# Nanobody design against a DUF2283 domain protein

The site on this DUF2283 domain-containing protein from Actinomycetota posed a mixed chemical problem. It was built largely from strands, with a few valines and a tyrosine set among serines, charged side chains and accessible backbone. A binder had to cover the nonpolar patches while satisfying the polar groups beside them.

Target sequence: MAEISVKVDDSGGAYISLAAGEVRDSVQLDELEDAGRIAALESLVLHFDFYGRLIAVEVTSSASSALPPGLLDQAE

Starting nanobody (VHH): QVQLQESGGGLVQPGGSLRLSCAASGSPISDYVIGWYRQDPGKGRELVALISIGGGTNYAGSVKGRFTISRDNAKNTVYLEMSSLKPEDTAVYYCNALRQSDSYDIERFWGQGTQVTVSS

In silico complex, binder last:
């Protein structure tokens, strides 16, 4: 059974866990050229397990601008 | 549970270099994804560099080529080597440790921060 959770923090960030598992690799998308055109990319970090599967998406700041409101309403 | 303490901040001239340290206690730093964040006055925190548990590193576009993150497991410490410093790098720098063992057990810890000021 999938265990999806959304947590927001006091700094305006959010952590969206897509699956149980240990984070092994993390990639910050601000390195992408498109980060200058797509503002959300400036704050996105993708988290992967040992098998290279995406298991979490993190927004380090400005989550209310970077994510749809319906997703944030599910936050604990 | 891990406790983090940053050090190495200070005042430098543009073009200068600094090395920040994030010393960990209570747990091995190798169990965590470690990130360096900075907070500009009037802005939220920006992730500038991270090192994965597997050892991969990546950087914000604004610091790539100038900053290097590294980890020394024997000293339980992560470093941020900053070179070619610019006035816009002025900020409080925070070390952050993250571990997820399942979707409801997310551990995140912050240090207290160290000030970096780049000014003539």
């Amino acid at each position: 059974m999938a265990e999806i959770s959304v947590k927001v923090d006091d700094s305006g960030g959010a952590y969206i866990s897509l699956a149980a598992g240990e984070v092994r690799d993390s990639v910050q998308l601000d390195e992408l050229e498109d980060a200058g055109r797509i503002a959300a990319l400036e704050s996105l970090v993708l988290h992967f397990d040992f098998y290279g599967r995406l298991i979490a998406v993190e927004v380090t700041s400005s989550a209310s601008s970077a994510l749809p409101p319906g997703l944030l309403d599910q936050a604990e | 549970q891990v406790q983090l303490q940053e050090s190495g901040g200070g005042l430098v001239q543009p073009g200068g270099s600094l090395r920040l340290s994030c010393a960990a206690s209570g747990s091995p730093i190798s169990d965590y994804v470690i990130g360096w964040y900075r907070q500009d006055p009037g802005k939220g925190r920006e992730l500038v560099a991270l090192i994965s548990i597997g050892g991969g590193t990546n950087y914000a576009g604004s610091v790539k080529g100038r900053f290097t993150i590294s980890r020394d497991n024997a000293k339980n410490t992560v470093y941020l080597e900053m070179s070619s410093l610019k006035p816009e790098d002025t900020a409080v720098y925070y070390c952050n440790a993250l571990r997820q063992s399942d979707s409801y057990d997310i551990e995140r810890f912050w240090g207290q921060g160290t000030q970096v000021t780049v000014s003539s």

Residues were numbered sequentially along each chain, without an antibody numbering scheme. All structures and outcomes came from computational prediction, and no binding was measured.

In the starting model, the binder's CDR2 and nearby framework lay along target residues R24 to E31, while CDR3 reached target Y15, S17 and the loop around A20. Every mutation was made in the binder, and each candidate was compared with the baseline, the best design up to that point.

## Candidate 1: S52A and G54S

In CDR2, S52 had rested against target D25, and G54 had formed a backbone hydrogen bond with target R24. With alanine and serine in their places, the modelled interface improved, and this became the baseline.

A52 touched both D25 and S26 of the target. S54 kept the backbone bond and added packing and a hydrogen bond to D25, although binder I53 lost its backbone bond to R24. A hydroxyl suits a neighbouring carboxylate, but the gain could not be assigned to either mutation alone.

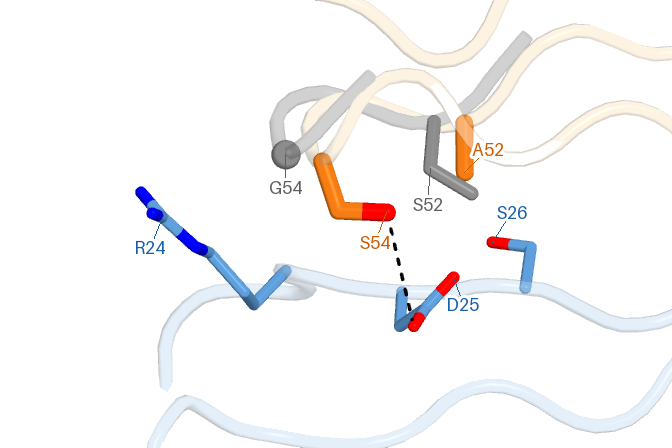
S52A and G54S beside target R24, D25 and S26, with old side chains in gray, new ones in orange and target residues in blue. These views use one predicted model apiece and draw its polar contacts as dashes; only those that persist from model to model count as bonds in the text.

## Candidate 2: S54G and S103R

S54G removed the serine that engaged target D25, while S103R replaced a CDR3 serine that only grazed target A20. The modelled interface was essentially unchanged, so the baseline stayed.

R103 bonded to the backbone of target E3 and lay against S17, A19 and A20, while position 54 lost D25. Gains and losses may have cancelled, or neither may have mattered much.

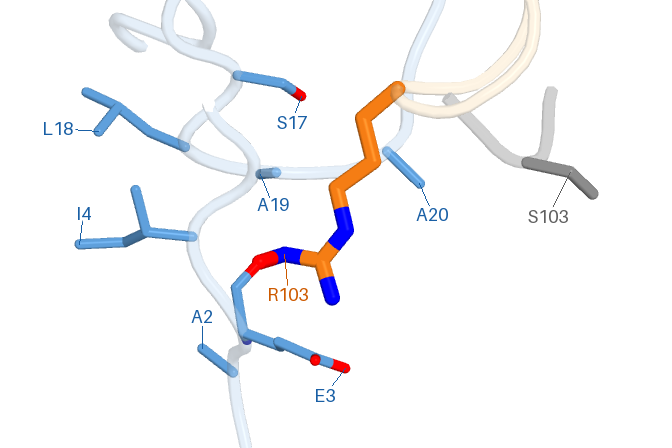
S103R near target E3, S17, A19 and A20, with the old binder laid onto the new pose.

## Candidate 3: L50D and S54N

L50, in CDR2, had covered target S26 and V45, and S54 had bonded to target R24 and D25. After their replacement by aspartate and asparagine, the modelled interface deteriorated sharply, and the pair was dropped.

No reliable pose emerged. Burying a carboxylate against a valine would be costly, which made L50D a plausible cause, but S54N could not be excluded.

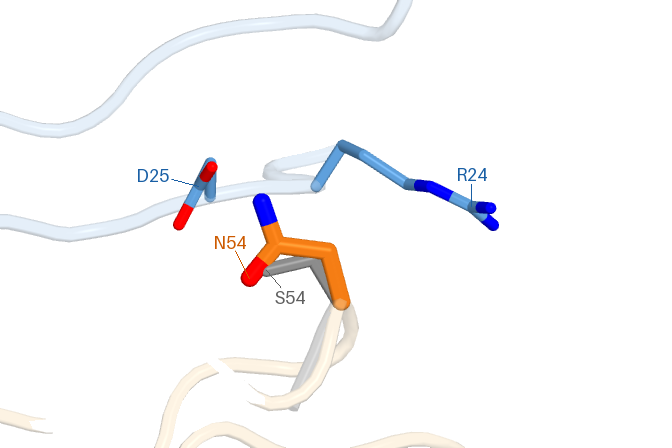
S54N near target R24 and D25, with the variant laid onto the earlier design's pose.

## Candidate 4: A52T and Q100R

A52 had sat against target D25 and S26. Q100, in CDR3, had hydrogen-bonded to target Y15 and the backbone of A19, G21 and V23. Threonine and arginine brought a large deterioration in the modelled interface and were discarded.

The complex could not be placed with confidence. Arginine is longer than glutamine and lacks its side-chain acceptor, so it may have broken the network, while threonine may have crowded position 52.

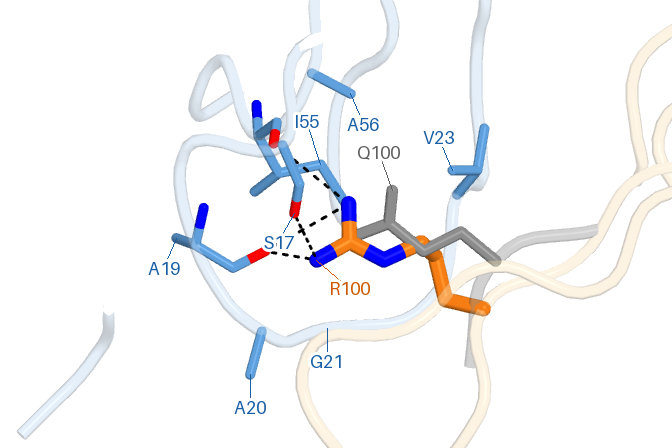
Q100R among target S17, A19, A20, G21 and V23.

## Candidate 5: N58L

The CDR2 residue N58 had lain against target V27 and Q28, hydrogen-bonding to the Q28 backbone and to E31. With leucine there, the modelled interface deteriorated, and asparagine was kept.

L58 preserved the packing but neither hydrogen bond, and binder L47 also lost its hold on Q28. Since leucine is of similar size, the result suggested that the polar amide was what mattered.

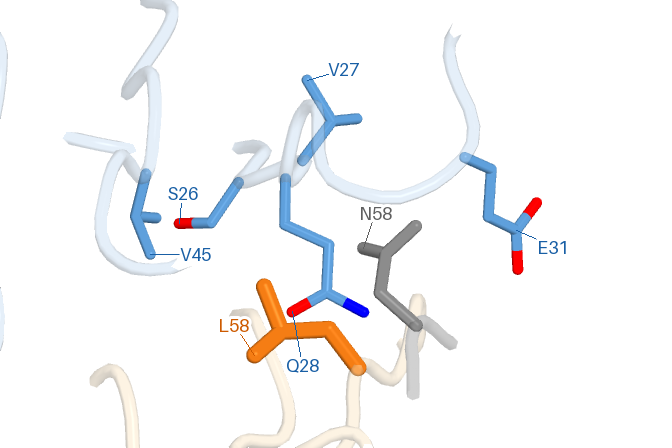
N58L beside target V27, Q28 and E31.

## Candidate 6: R108Y

R108, in CDR3, had formed a salt bridge with target E58. Substituting tyrosine left the modelled interface about level, and the baseline stood.

Y108 instead touched and hydrogen-bonded to target D9. The salt bridge therefore appeared replaceable, perhaps because another polar contact made up for it.

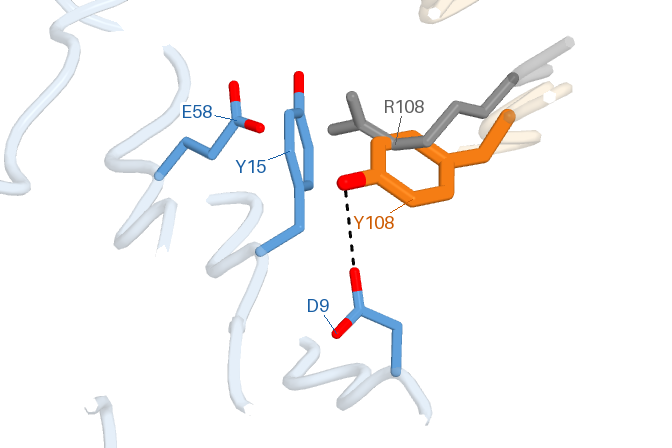
R108Y with target D9, Y15 and E58.

## Candidate 7: S101N and R108Y

This candidate again exchanged the arginine that paired with target E58 for tyrosine, and added asparagine at S101, which had brushed target G21. The modelled interface held steady, and neither mutation was adopted.

N101 remained marginal, and Y108 now only skimmed target D9 and E58. With neither the salt bridge nor the D9 bond present, position 108 seemed to contribute little.

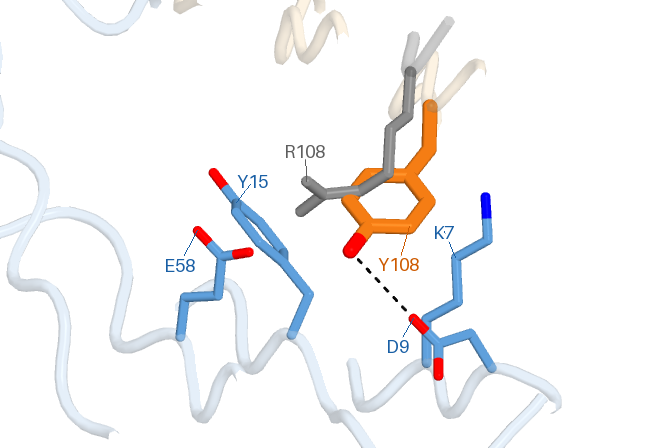
R108Y near target K7, D9, Y15 and E58.

## Candidate 8: V33Y and N58W

V33, in CDR1, had made light contact with target V23 and S26, while N58 had bonded to target Q28 and E31. When both became large aromatics, the modelled interface deteriorated severely, and the baseline was retained.

The prediction gave no dependable pose. Either ring may have been too bulky, and tryptophan also removed the amide at position 58.

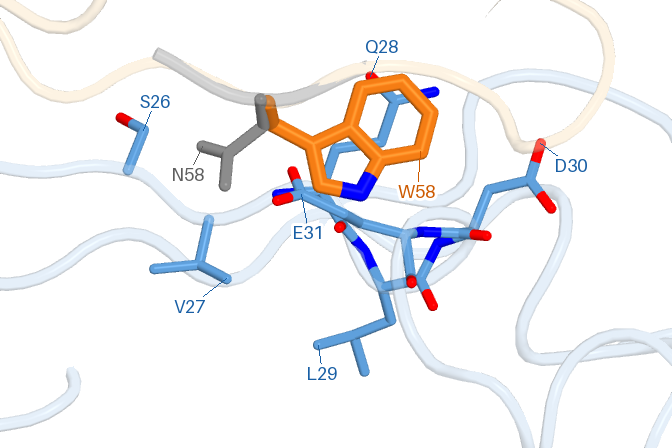
N58W along target S26 to E31, with the variant laid onto the earlier design's pose.

## Candidate 9: I53L and S101T

I53, in CDR2, had leaned on target R24, and S101 had lain just within reach of target G21. Leucine and threonine made no appreciable difference to the modelled interface and were not kept.

L53 reached target E22 as well as R24 and formed a backbone bond with the latter, but binder Q100 lost its backbone bond to V23. T101 stayed peripheral. Both positions apparently tolerated conservative changes.

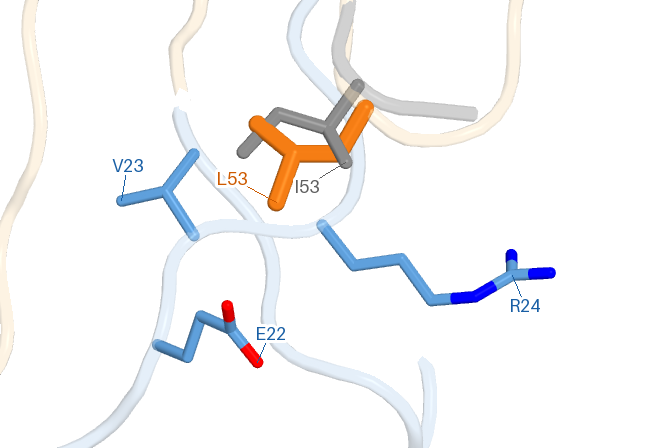
I53L beside target E22, V23 and R24.

## Candidate 10: L50I and S103D

L50 had contacted target S26 and V45, whereas S103 had scarcely met target A20. With isoleucine and aspartate, the modelled interface came out much the same, leaving the baseline in place.

I50 held on to V45 alone, and D103 found no lasting partner. Set beside candidate 3, this was consistent with position 50 needing nonpolar character more than an exact shape.

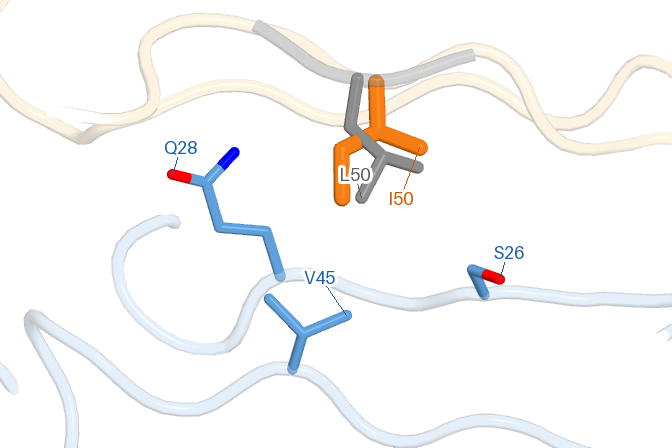
L50I facing target S26, Q28 and V45.

## Candidate 11: L98S

L98, in CDR3, had packed against target Y15. Shortening it to serine neither improved the modelled interface nor made it deteriorate, and leucine remained.

S98 had no consistent contact with the target. The loss may have been tolerated because binder Q100 and I106 also lay against Y15.

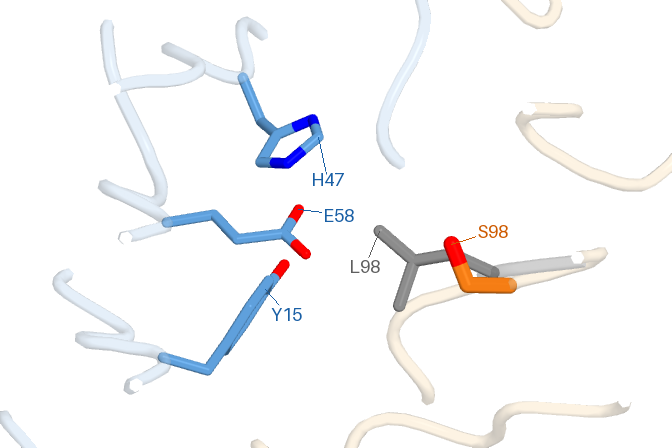
L98S near target Y15, H47 and E58.

## Candidate 12: I106P

I106 was another CDR3 residue resting on target Y15. Proline improved the modelled interface and was carried into the new baseline.

P106 still lay against Y15. Elsewhere, the backbone of binder Y104 bonded to target S17, and binder Y59 gained a backbone bond with target E31, while binder G61 lost one to D30. Proline packs well on aromatic rings and restricts the backbone, so it may have held CDR3 in a favorable shape.

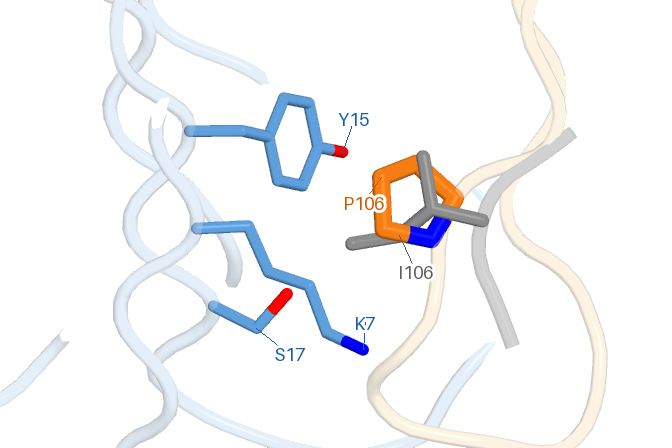
I106P with target K7, Y15 and S17.

## Candidate 13: I53V and Y104G

I53 had touched target R24. Y104, in CDR3, had spread across target A2, E3, S5, S17, A19 and A20, with hydrogen bonds to E3 and S17. On trimming them to valine and glycine, the modelled interface improved, and both mutations entered the baseline.

V53 still met R24, while G104 kept only the backbone bond to S17. Binder V33 shifted to target V23, and binder L50 gained target Q28. The contacts did not readily explain the improvement. Glycine may have relieved loop strain, but its effect was not separated from that of valine.

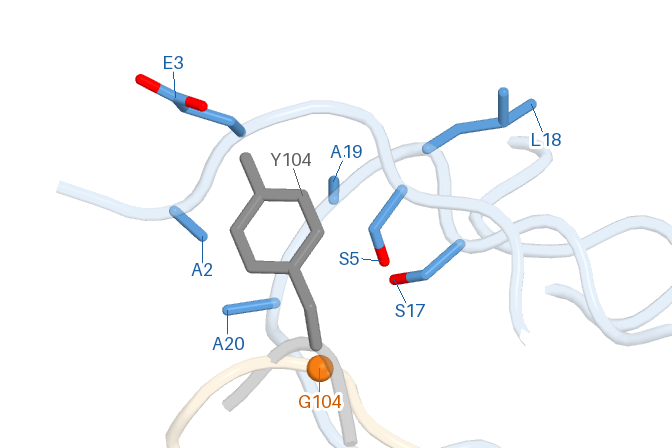
Y104G near target A2, E3, S5, S17, A19 and A20.

## Candidate 14: S101G and S103T

S101 had no stable target contact by this stage, and S103 only brushed target A20. Glycine and threonine left the modelled interface effectively as it was, so the baseline was kept.

Neither new residue engaged the target any further, suggesting that these side chains lay at the margin of the site.

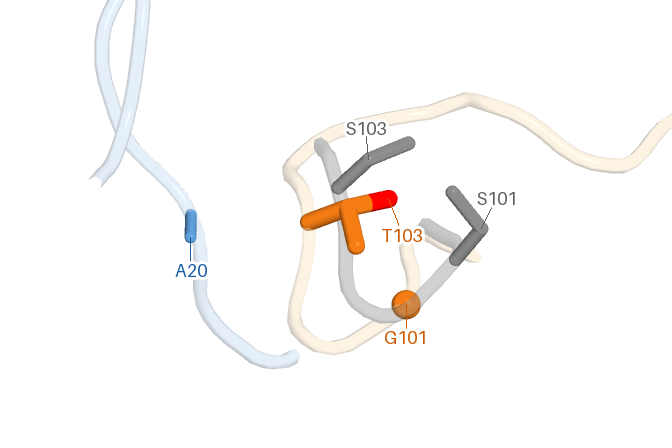
S101G and S103T near target A20.

## Candidate 15: P106V

P106 had sat against target Y15. When valine took its place, the modelled interface deteriorated, and proline was retained.

V106 also touched Y15, but binder V33, L50 and Y59 lost contacts with target V23, Q28 and E31, respectively. Isoleucine and valine had both reached the tyrosine yet fared worse than proline, which pointed to ring shape or backbone restraint rather than hydrophobicity alone.

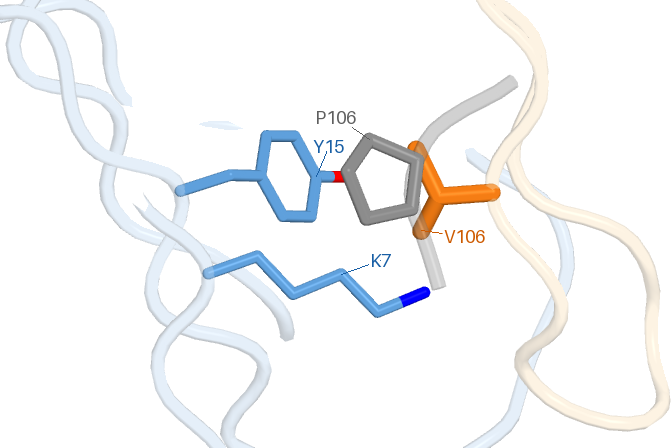
P106V beside target K7 and Y15.

## Candidate 16: S103T

S103, in faint contact with target A20, was changed to threonine on its own. The modelled interface showed no real change, and the baseline stood.

T103 was just as peripheral, so the added methyl group probably had little to pack against.

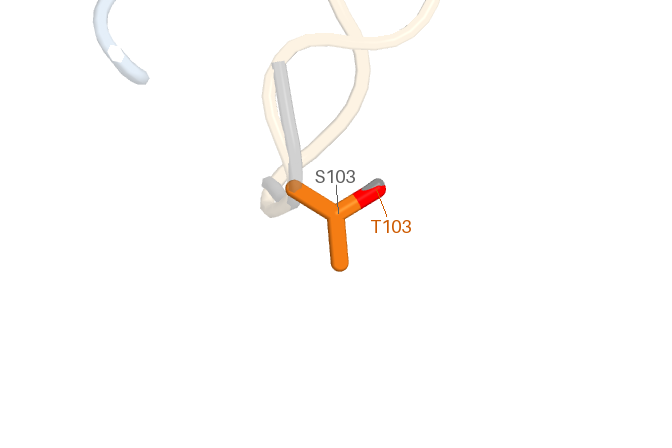
S103T, with no target residue close enough to be drawn.

## The resulting design

The best design came from candidate 13 and carried S52A, I53V, G54S, Y104G and I106P. Its modelled interface was greatly improved over the start, though it was predicted with only moderate confidence.

Final sequence: QVQLQESGGGLVQPGGSLRLSCAASGSPISDYVIGWYRQDPGKGRELVALIAVSGGTNYAGSVKGRFTISRDNAKNTVYLEMSSLKPEDTAVYYCNALRQSDSGDPERFWGQGTQVTVSS

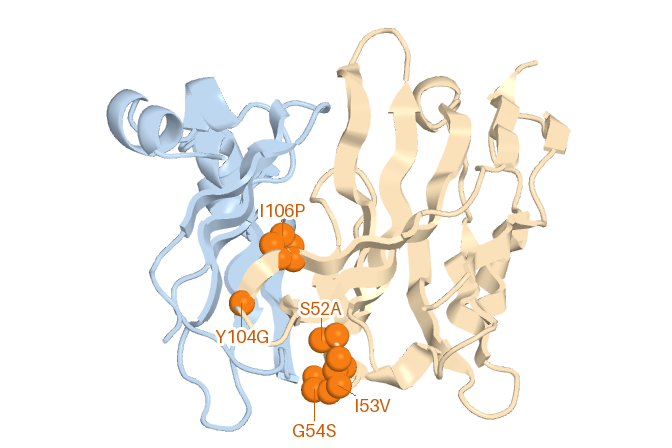
The whole final complex, with the target in pale blue, the binder in pale orange and side chains that differ from the start as orange spheres.

## What the predictions favored

Along target R24 to E31, the predictions favored backbone pairing supported by compact side chains. Binder N58 supplied an amide for target Q28 and E31, and position 50 suited leucine or isoleucine over target V45. A52, V53 and S54 fitted against target R24 to S26, though their individual contributions were unresolved. In the framework, L47 held target Q28 and K64 paired with target E31, but neither was varied.

Around target Y15, the clearest preference was proline at binder position 106. Q100 linked that tyrosine to the neighbouring target loop, and glycine sufficed at 104 for a backbone bond to target S17. Binder positions 98, 101, 103 and 108 tolerated the substitutions tried with little predicted gain or loss.

The predictions argued against leucine at binder position 58 and against isoleucine or valine at 106. The largest deteriorations came from pairs (L50D with S54N, A52T with Q100R, and V33Y with N58W), suggesting that extra charge or bulk was best avoided where the two proteins fitted closely.